Shaping a minibinder for a Mycoplasmopsis cynos protein

The target was a phosphoenolpyruvate-utilizing N-terminal domain-containing protein from Mycoplasmopsis cynos, or possibly one domain of it: MTIKGIGASKGVAISKVFKIEELPLEITKNTNNIEAELKLYQDARNIVVDKLEKTKQLANNSEHSAIFDAHIGFVLDPFAIESIENSIKNNNETAEYATREFYNGFAETFKMLDDPYLKERAADVYDVLKKLLYVYNGIQEPDLANISEEVVIVAEDLSPSQTVQLNKKFVKGFVTNIGGPTSHTAIIL

The starting design was a 67-residue minibinder: NRERRELLVKAALRQLGKAFREAMEEEKSREAKEEFLRAAEKLRRKFPMSEEAERLYREVREEVENA

Folding the sequences together gives this model.
């Protein structure tokens, strides 16, 4: 597949496409098996934390390591866990629905305060949510750190943790949606 | 839901306090103080605060002011 871009550098990049799979919009709200959903949530936390710890070990500087520590903190926050587990137990919500509602609300809380620092933290919260949703949906998060051939990345957006993982040697460009669903920006590296 | 909102506010306050402590370890103290005081006050003003959430807010504020 051939992709051409216009961006920060002149020229044309022709490389394979690495598309980041989108998550489904529809999430089942309620369950008739609370115990299974509590287990599913517990397992999802463990899977995401384990992946973050492994990715952190591959990072070689304190700035990158701090991003992963912050994400682990968001996953393991005792008030987050209490809220999500109570939603499952007391409101018969699925793990996926309860997780999405909590972290969406968390990120929106930071965004609505319209503070540059808190907006940046909201991006970290959305990244944590995305990782958990990948687990619930059986979607393998792409291993951006181990891309071993020249690619152009196609994604709706890149999260802070995805950006940190990129091996600049093999990533020749990005195609993203910036500014809305009809806008596309290509950057040739 | 009031319970979910309460826990969300407490989580936000806890994470702000954690971020402040990490920023102080990196010696970004003056800008970090102003940022965290602003952020914590905006959160407090925006949402109804339980007694526990007010205590968390005061703890964060005092930690920031005394650093």
């Amino acid at each position: 597949m051939t992709i051409k871009g216009i961006g920060a550098s002149k020229g044309v990049a022709i490389s394979k496409v690495f598309k980041i799979e989108e998550l489904p919009l529809e999430i089942t709200k309620n369950t008739n098996n609370i115990e299974a959903e509590l287990k599913l949530y517990q397992d999802a936390r463990n899977i995401v934390v384990d992946k973050l710890e492994k990715t952190k070990q591959l990072a070689n500087n304190s700035e990158h390591s701090a991003i992963f520590d912050a994400h682990i903190g968001f996953v393991l926050d005792p008030f987050a866990i209490e809220s999500i587990e109570n939603s499952i137990k007391n409101n018969n919500e699925t793990a996926e629905y309860a997780t999405r509602e909590f972290y969406n609300g968390f990120a929106e809380t930071f965004k609505m305060l319209d503070d540059p620092y808190l907006k940046e933290r909201a991006a970290d919260v959305y990244d944590v949510l995305k990782k958990l949703l990948y687990v619930y949906n059986g979607i393998q998060e792409p291993d951006l750190a181990n891309i071993s051939e020249e690619v152009v990345i196609v994604a709706e957006d890149l999260s802070p943790s995805q950006t940190v993982q990129l091996n600049k040697k093999f990533v020749k460009g990005f195609v993203t949606n910036i500014g809305g669903p009809t806008s596309h920006t290509a950057i040739i590296l | 839901n009031r319970e979910r909102r309460e826990l969300l506010v407490k989580a936000a306050l806890r994470q702000l306090g954690k971020a402040f402590r990490e920023a102080m370890e990196e010696e970004k103290s003056r800008e970090a103080k102003e940022e965290f005081l602003r952020a914590a006050e905006k959160l407090r003003r925006k949402f109804p605060m339980s007694e526990e959430a007010e205590r968390l807010y005061r703890e964060v504020r005092e930690e920031v002011e005394n650093a």

The site was largely helical and hydrophobic. Target residues F74, F79, F102, F106 and F110 offered an aromatic surface, joined by M112, L113, Y117 and L118 and dotted with the acidic D77, E82, E93 and D115. The binder's first helix covered the phenylalanines, its second met the stretch from M112 to L118, and its third touched F79. Below, residues numbered up to 67 belong to the binder, and all higher numbers to the target.

Every structure and change in binding described here was computed, and none was measured. Each design was made from the best one so far, the working design, and compared with it.

In the L7→F variant, the predicted bond with the target was weaker than in the starting design. The first-helix leucine had rested against F79, E82 and S83. A rigid ring may have fitted there less comfortably, but the variant could not be placed reliably on the target.

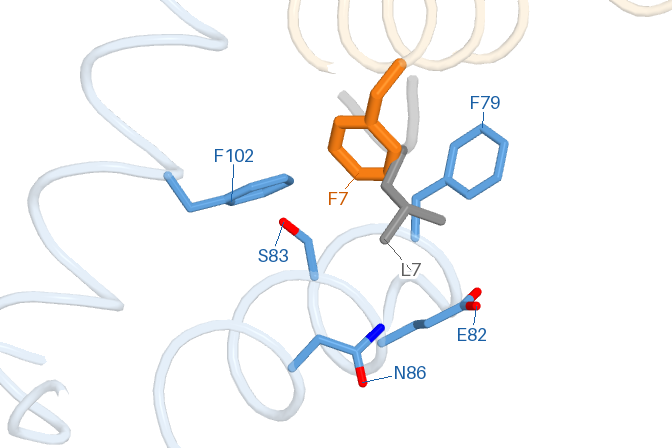
L7→F near target F79, E82 and S83, with the old side chain gray, the new one orange and target residues blue. Dashes in these pictures mark polar contacts in a single prediction; the text goes by what most predictions agree on, which may be fewer bonds.

With A11→F/Q15→I/F47→N applied, predicted binding was reduced. A11 had lain against F106, Q15 had touched F74 and hydrogen-bonded to D77, and the loop residue F47 had met T109. No dependable structure emerged. Crowding at 11 and the loss of a polar partner for D77 were both plausible causes.

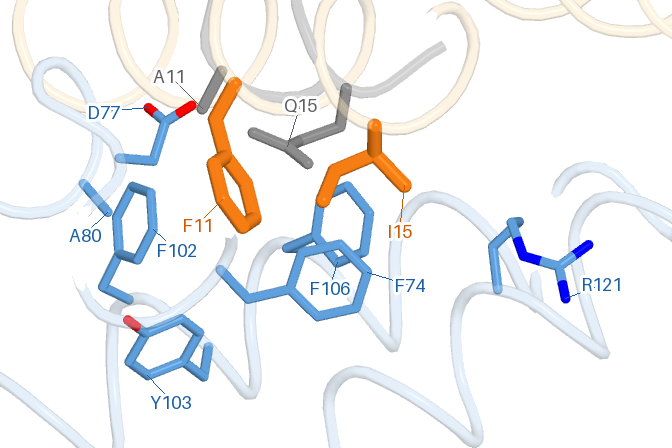
A11→F and Q15→I among target F74, D77 and F106.

Following Q15→H, the binder was expected to hold the target about as tightly as the working design. Histidine preserved the hydrogen bond to D77 and the contact with F74, and its ring also reached G73 and F106. The wider contact brought no clear gain, so glutamine stayed.

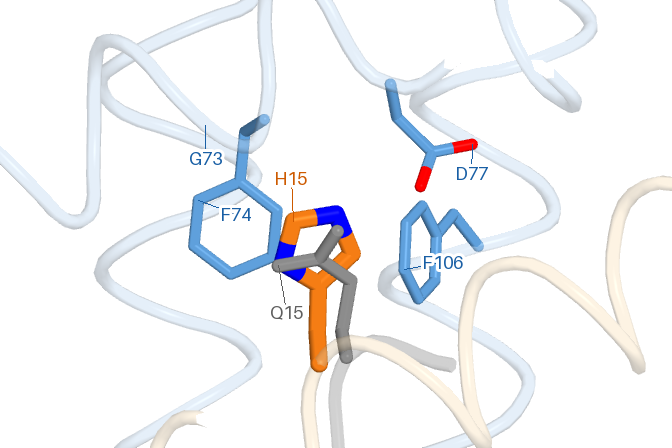
Q15→H with target G73, F74, D77 and F106.

Upon R4→A/Q15→R/L16→Y, the complex was predicted to form less readily. Alanine could not reproduce R4's hydrogen bond to S87 or its salt bridge with E93. The other replacements enlarged side chains that had met F74 and D77 at position 15, and Y117 and L118 at 16. The binding geometry was uncertain, and no single cause could be isolated.

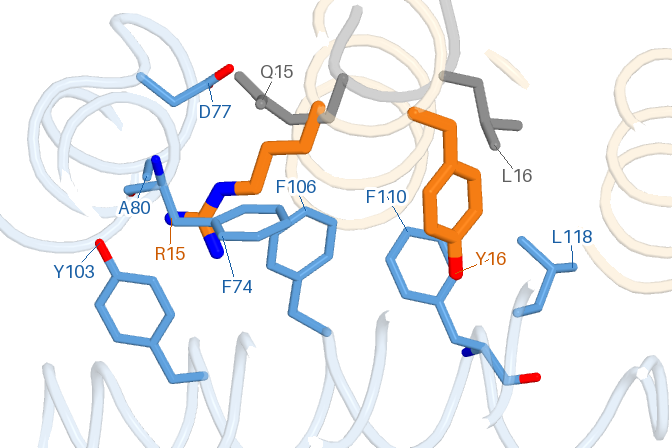
Q15→R and L16→Y overlaid on the earlier pose, near target F74, D77 and L118.

In the K10→L variant, the modelled bond with the target was stronger. Both side chains touched F79 from the first helix, but leucine probably gave that ring a better hydrophobic partner than charged lysine had. Elsewhere, R2 gained a salt bridge with E82, and A12 lost contact with F106. This became the working design.

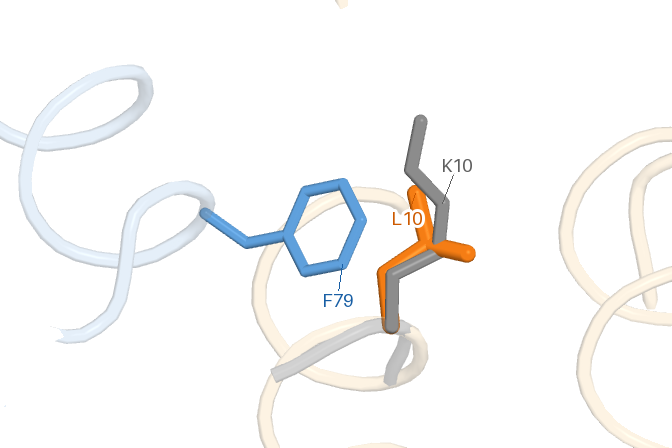
K10→L beside target F79.

With R5→Q/E35→R applied, computed binding was enhanced. Position 5 had no lasting target contact in either form. On the second helix, E35 had leaned on Y117, whereas arginine formed a salt bridge with D115. The charge reversal may have suited this acidic loop, though it was not tested alone. F36 also gained contact with Y117, and F47 with M112, while R2 lost E82. Both replacements were kept.

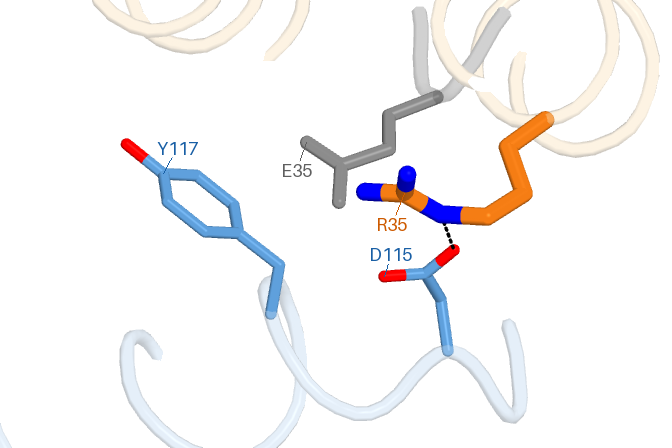
E35→R with target D115 and Y117.

Following K42→M, the binder was predicted to bind about as tightly as before. The second-helix lysine had rested on L113, and methionine touched M112 as well. Lysine's long carbon chain may already have supplied much of the useful packing, and it stayed.

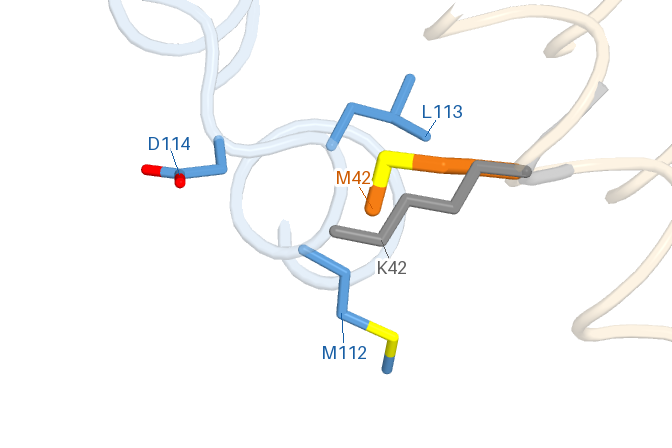
K42→M near target M112, L113 and D114.

Upon A11→Y/R35→A/K46→R, the complex was expected to form far less readily, and it had no trustworthy structure. Tyrosine put a large ring where alanine had fitted against F106, alanine at 35 removed the charge paired with D115, and arginine replaced a lysine lying on M112. The first two seemed the likelier problems, though neither was tested alone.

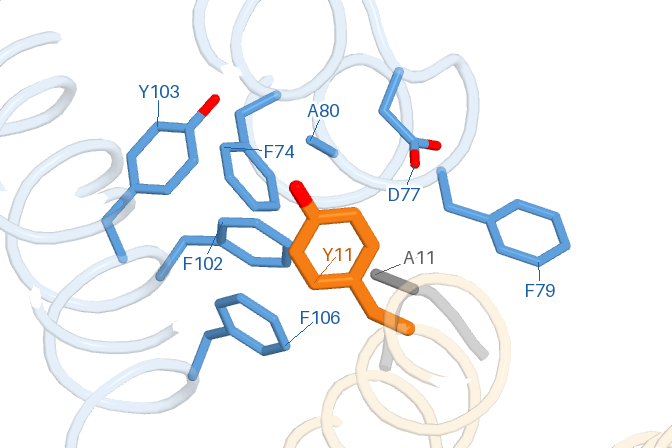
A11→Y among target F74, F79, F102 and F106.

In the Q15→N/R35→Q/F47→Y variant, the computed bond with the target was far weaker. The shorter asparagine may have struggled to reach D77, glutamine could not form a salt bridge with D115, and tyrosine added a hydroxyl to the ring that had met T109 and M112. With no reliable placement of the binder, their separate effects remained unclear.

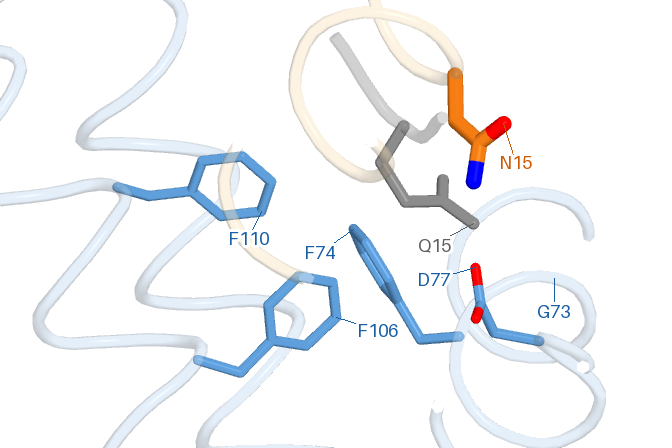
Q15→N overlaid on the earlier pose, near target F74, D77 and F106.

With F47→T applied, predicted binding was roughly maintained. Phenylalanine had covered T109 and M112, while threonine only grazed M112, and L7 lost contact with F79. The contacts did not explain why this cost so little. F47 stayed.

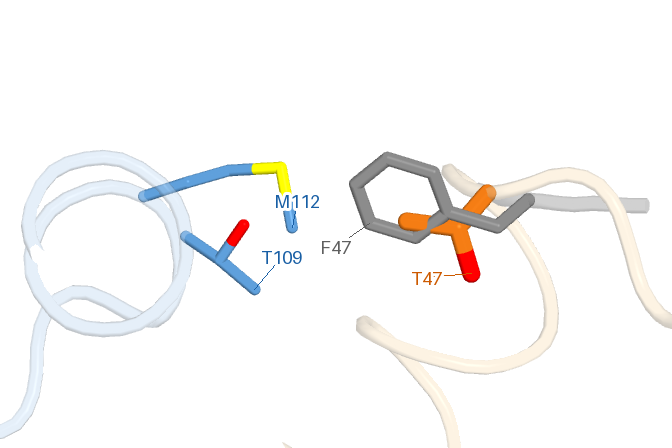
F47→T beside target T109 and M112.

Following L7→F/Q15→H/A39→S, the binder was expected to bind about as tightly as the working design. F7 kept leucine's partners, H15 held D77 and added F110, and S39 settled against L113, which alanine had only brushed. R38 gained a salt bridge with D114, while L8 lost T109 and F36 lost Y117. Gains and losses may have cancelled, and nothing was carried forward.

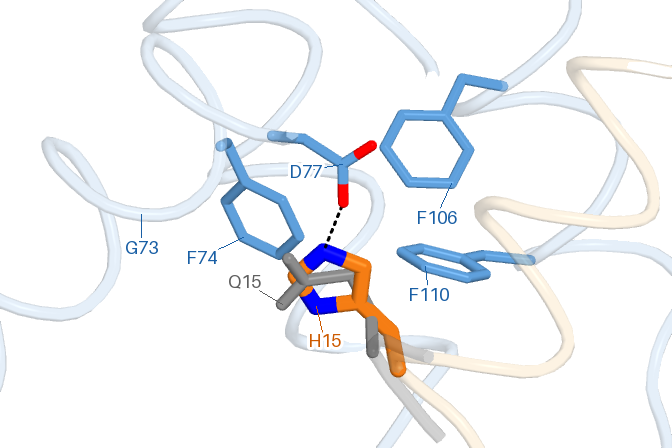
Q15→H among target F74, D77, F106 and F110.

Upon L8→I, the modelled complex formed more readily. This first-helix leucine had touched F102, G105, F106 and T109, but isoleucine retained only F102 and G105. R2 gained a salt bridge with E82 as E3 lost its hydrogen bond to N86. These contacts offered no clear explanation, although isoleucine's branching near the backbone may have suited the surface by G105. The working design now carried I8.

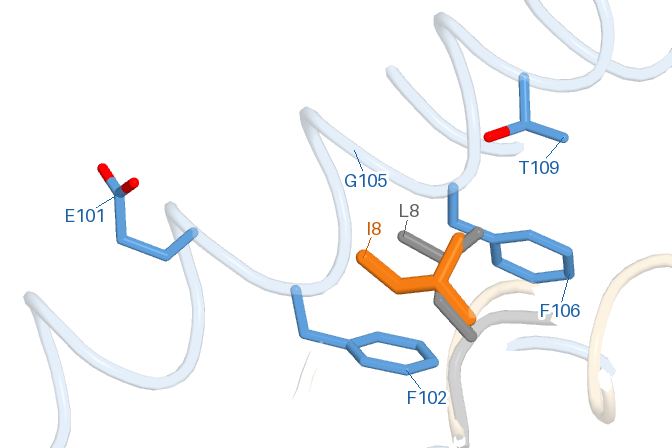
L8→I with target F102, G105, F106 and T109.

In the L7→F variant of this working design, the predicted bond was weaker. The ring met F79, E82 and S83, just as leucine had, while R2 lost its salt bridge and E3 regained its hydrogen bond. The extra bulk apparently offered no advantage, and leucine stayed.

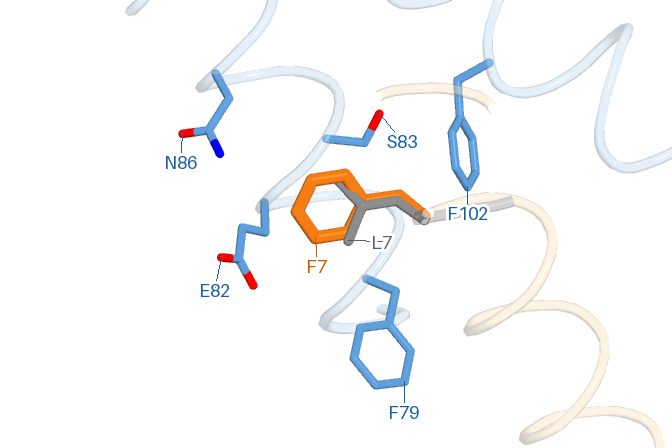
L7→F near target F79, E82, S83 and N86.

With A11→K/Q15→R/A19→G applied, computed binding was greatly reduced, and the binder's position was uncertain. Long, charged side chains replaced A11, nestled against F79 and F106, and Q15, which had reached D77 among F74, F106 and F110. They may have been hard to bury there. Glycine removed the methyl group touching Y117 and may also have loosened the first helix.

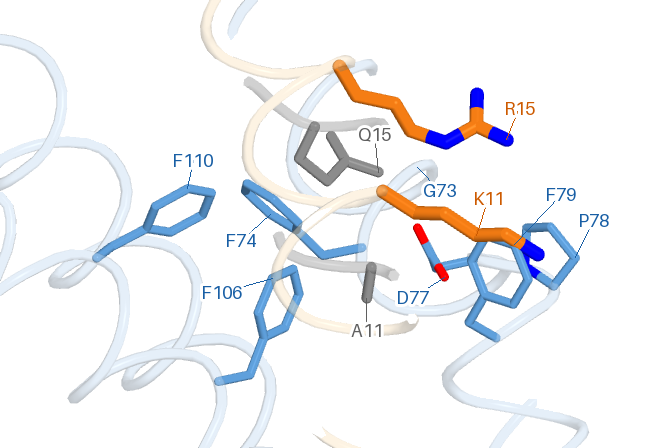
A11→K and Q15→R overlaid on the earlier pose, near target F74, D77, F79 and F106.

Following F47→T, the binder was predicted to bind less tightly than the working design. Threonine again gave up T109 and scarcely reached M112, and the R2 salt bridge with E82 disappeared. Since this replacement had been tolerated before L8→I, the ring may have mattered more once position 8 no longer covered T109.

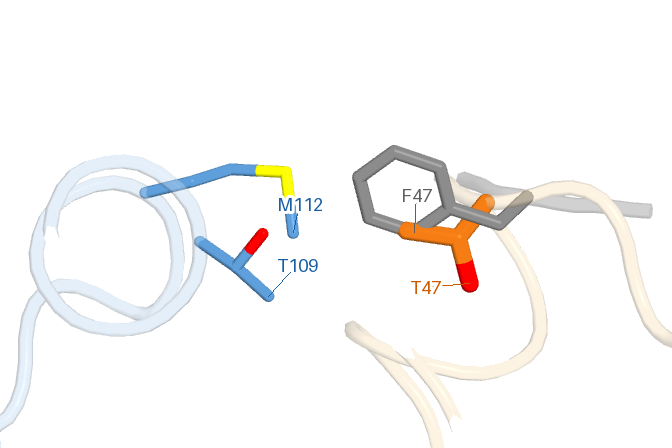
F47→T with target T109 and M112.

Upon N1→D/Q15→H/E27→D, the complex was expected to form more readily. Loop positions 1 and 27 had no lasting target contact before or after. Histidine kept glutamine's aromatic neighbours and its hydrogen bond to D77, and added G73. That may have been a snugger fit, but Q15→H alone had been neutral earlier, so the gain could not be assigned to it. All three replacements were kept.

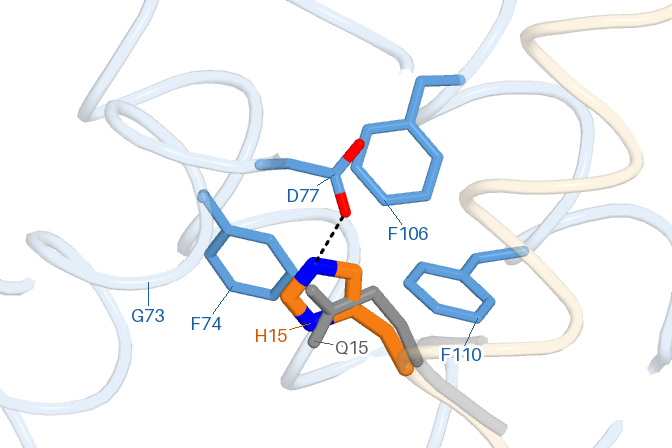
Q15→H among target G73, F74, D77, F106 and F110.

In the E52→R/E54→L/V64→I variant, the modelled bond with the target was stronger. All three positions lay on the third helix, with 54 and 64 making no persistent target contact. E52 had only skimmed F79, whereas arginine lay against that ring and formed a salt bridge with E82. A positive charge plausibly suited this acidic edge, though the other replacements could have contributed through the fold. All three were carried forward.

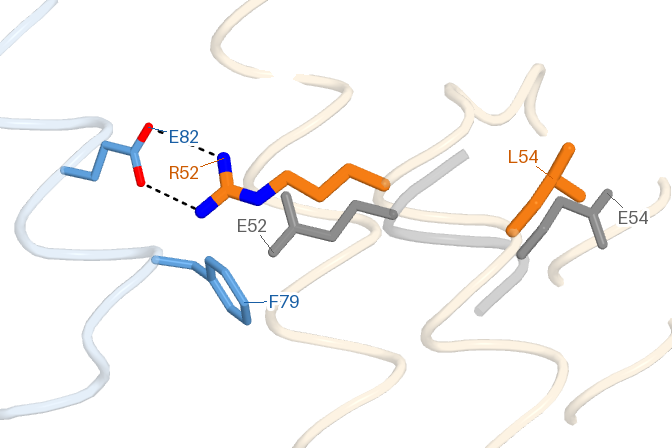
E52→R and E54→L, shown with target F79 and E82.

With A12→F/A39→G applied, predicted binding was reduced. A12 had touched F106, but phenylalanine reached T109, F110 and L113 instead, while glycine at 39 nearly lost hold of L113. H15 lost F110, A19 lost Y117, and L43 traded L113 for T109. The new ring may have displaced its neighbours, and glycine may have weakened the second helix. Neither was kept.

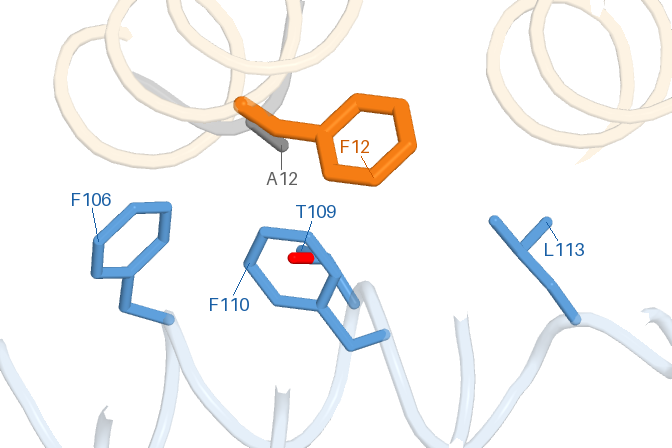
A12→F among target F106, T109, F110 and L113.

The best design overall carried N1→D/R5→Q/L8→I/K10→L/Q15→H/E27→D/E35→R/E52→R/E54→L/V64→I. It had a confidently modelled interface and was predicted to bind far better than the start: DRERQELIVLAALRHLGKAFREAMEEDKSREAKERFLRAAEKLRRKFPMSERALRLYREVREEIENA

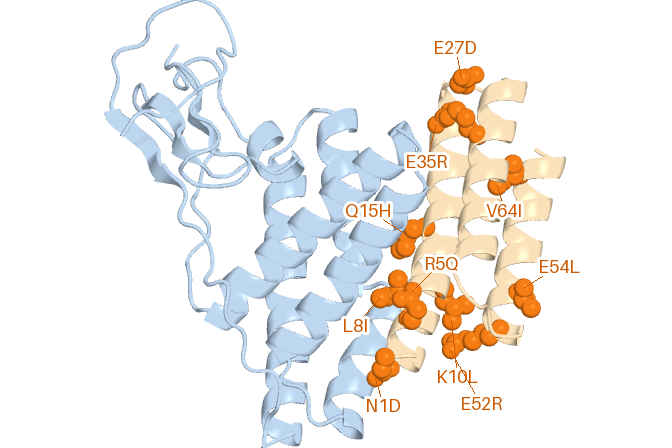
The final complex, with the target pale blue, the binder pale orange and side chains that differ from the start as orange spheres.

For this target, the predictions favored a first helix that met the phenylalanines with medium-sized aliphatic side chains: leucine at 7 and 10 against F79, and isoleucine at 8 against F102 and G105. They favored small alanines at 11 and 12 beside F106, and histidine or glutamine at 15 to hydrogen-bond to D77 from among the rings. Around that core, the best design paired arginines at 4, 35 and 52 with E93, D115 and E82, rested its second helix on L113, and covered T109 and M112 with F47.

Phenylalanine at 7 and threonine at 47 were at best neutral in the predictions. Designs with bulky residues at 11 or 12, with isoleucine, asparagine or arginine at 15, with glycine at 19 or 39, or with arginine removed from 4 or 35 were also disfavored, though those replacements were only tried in combination with others.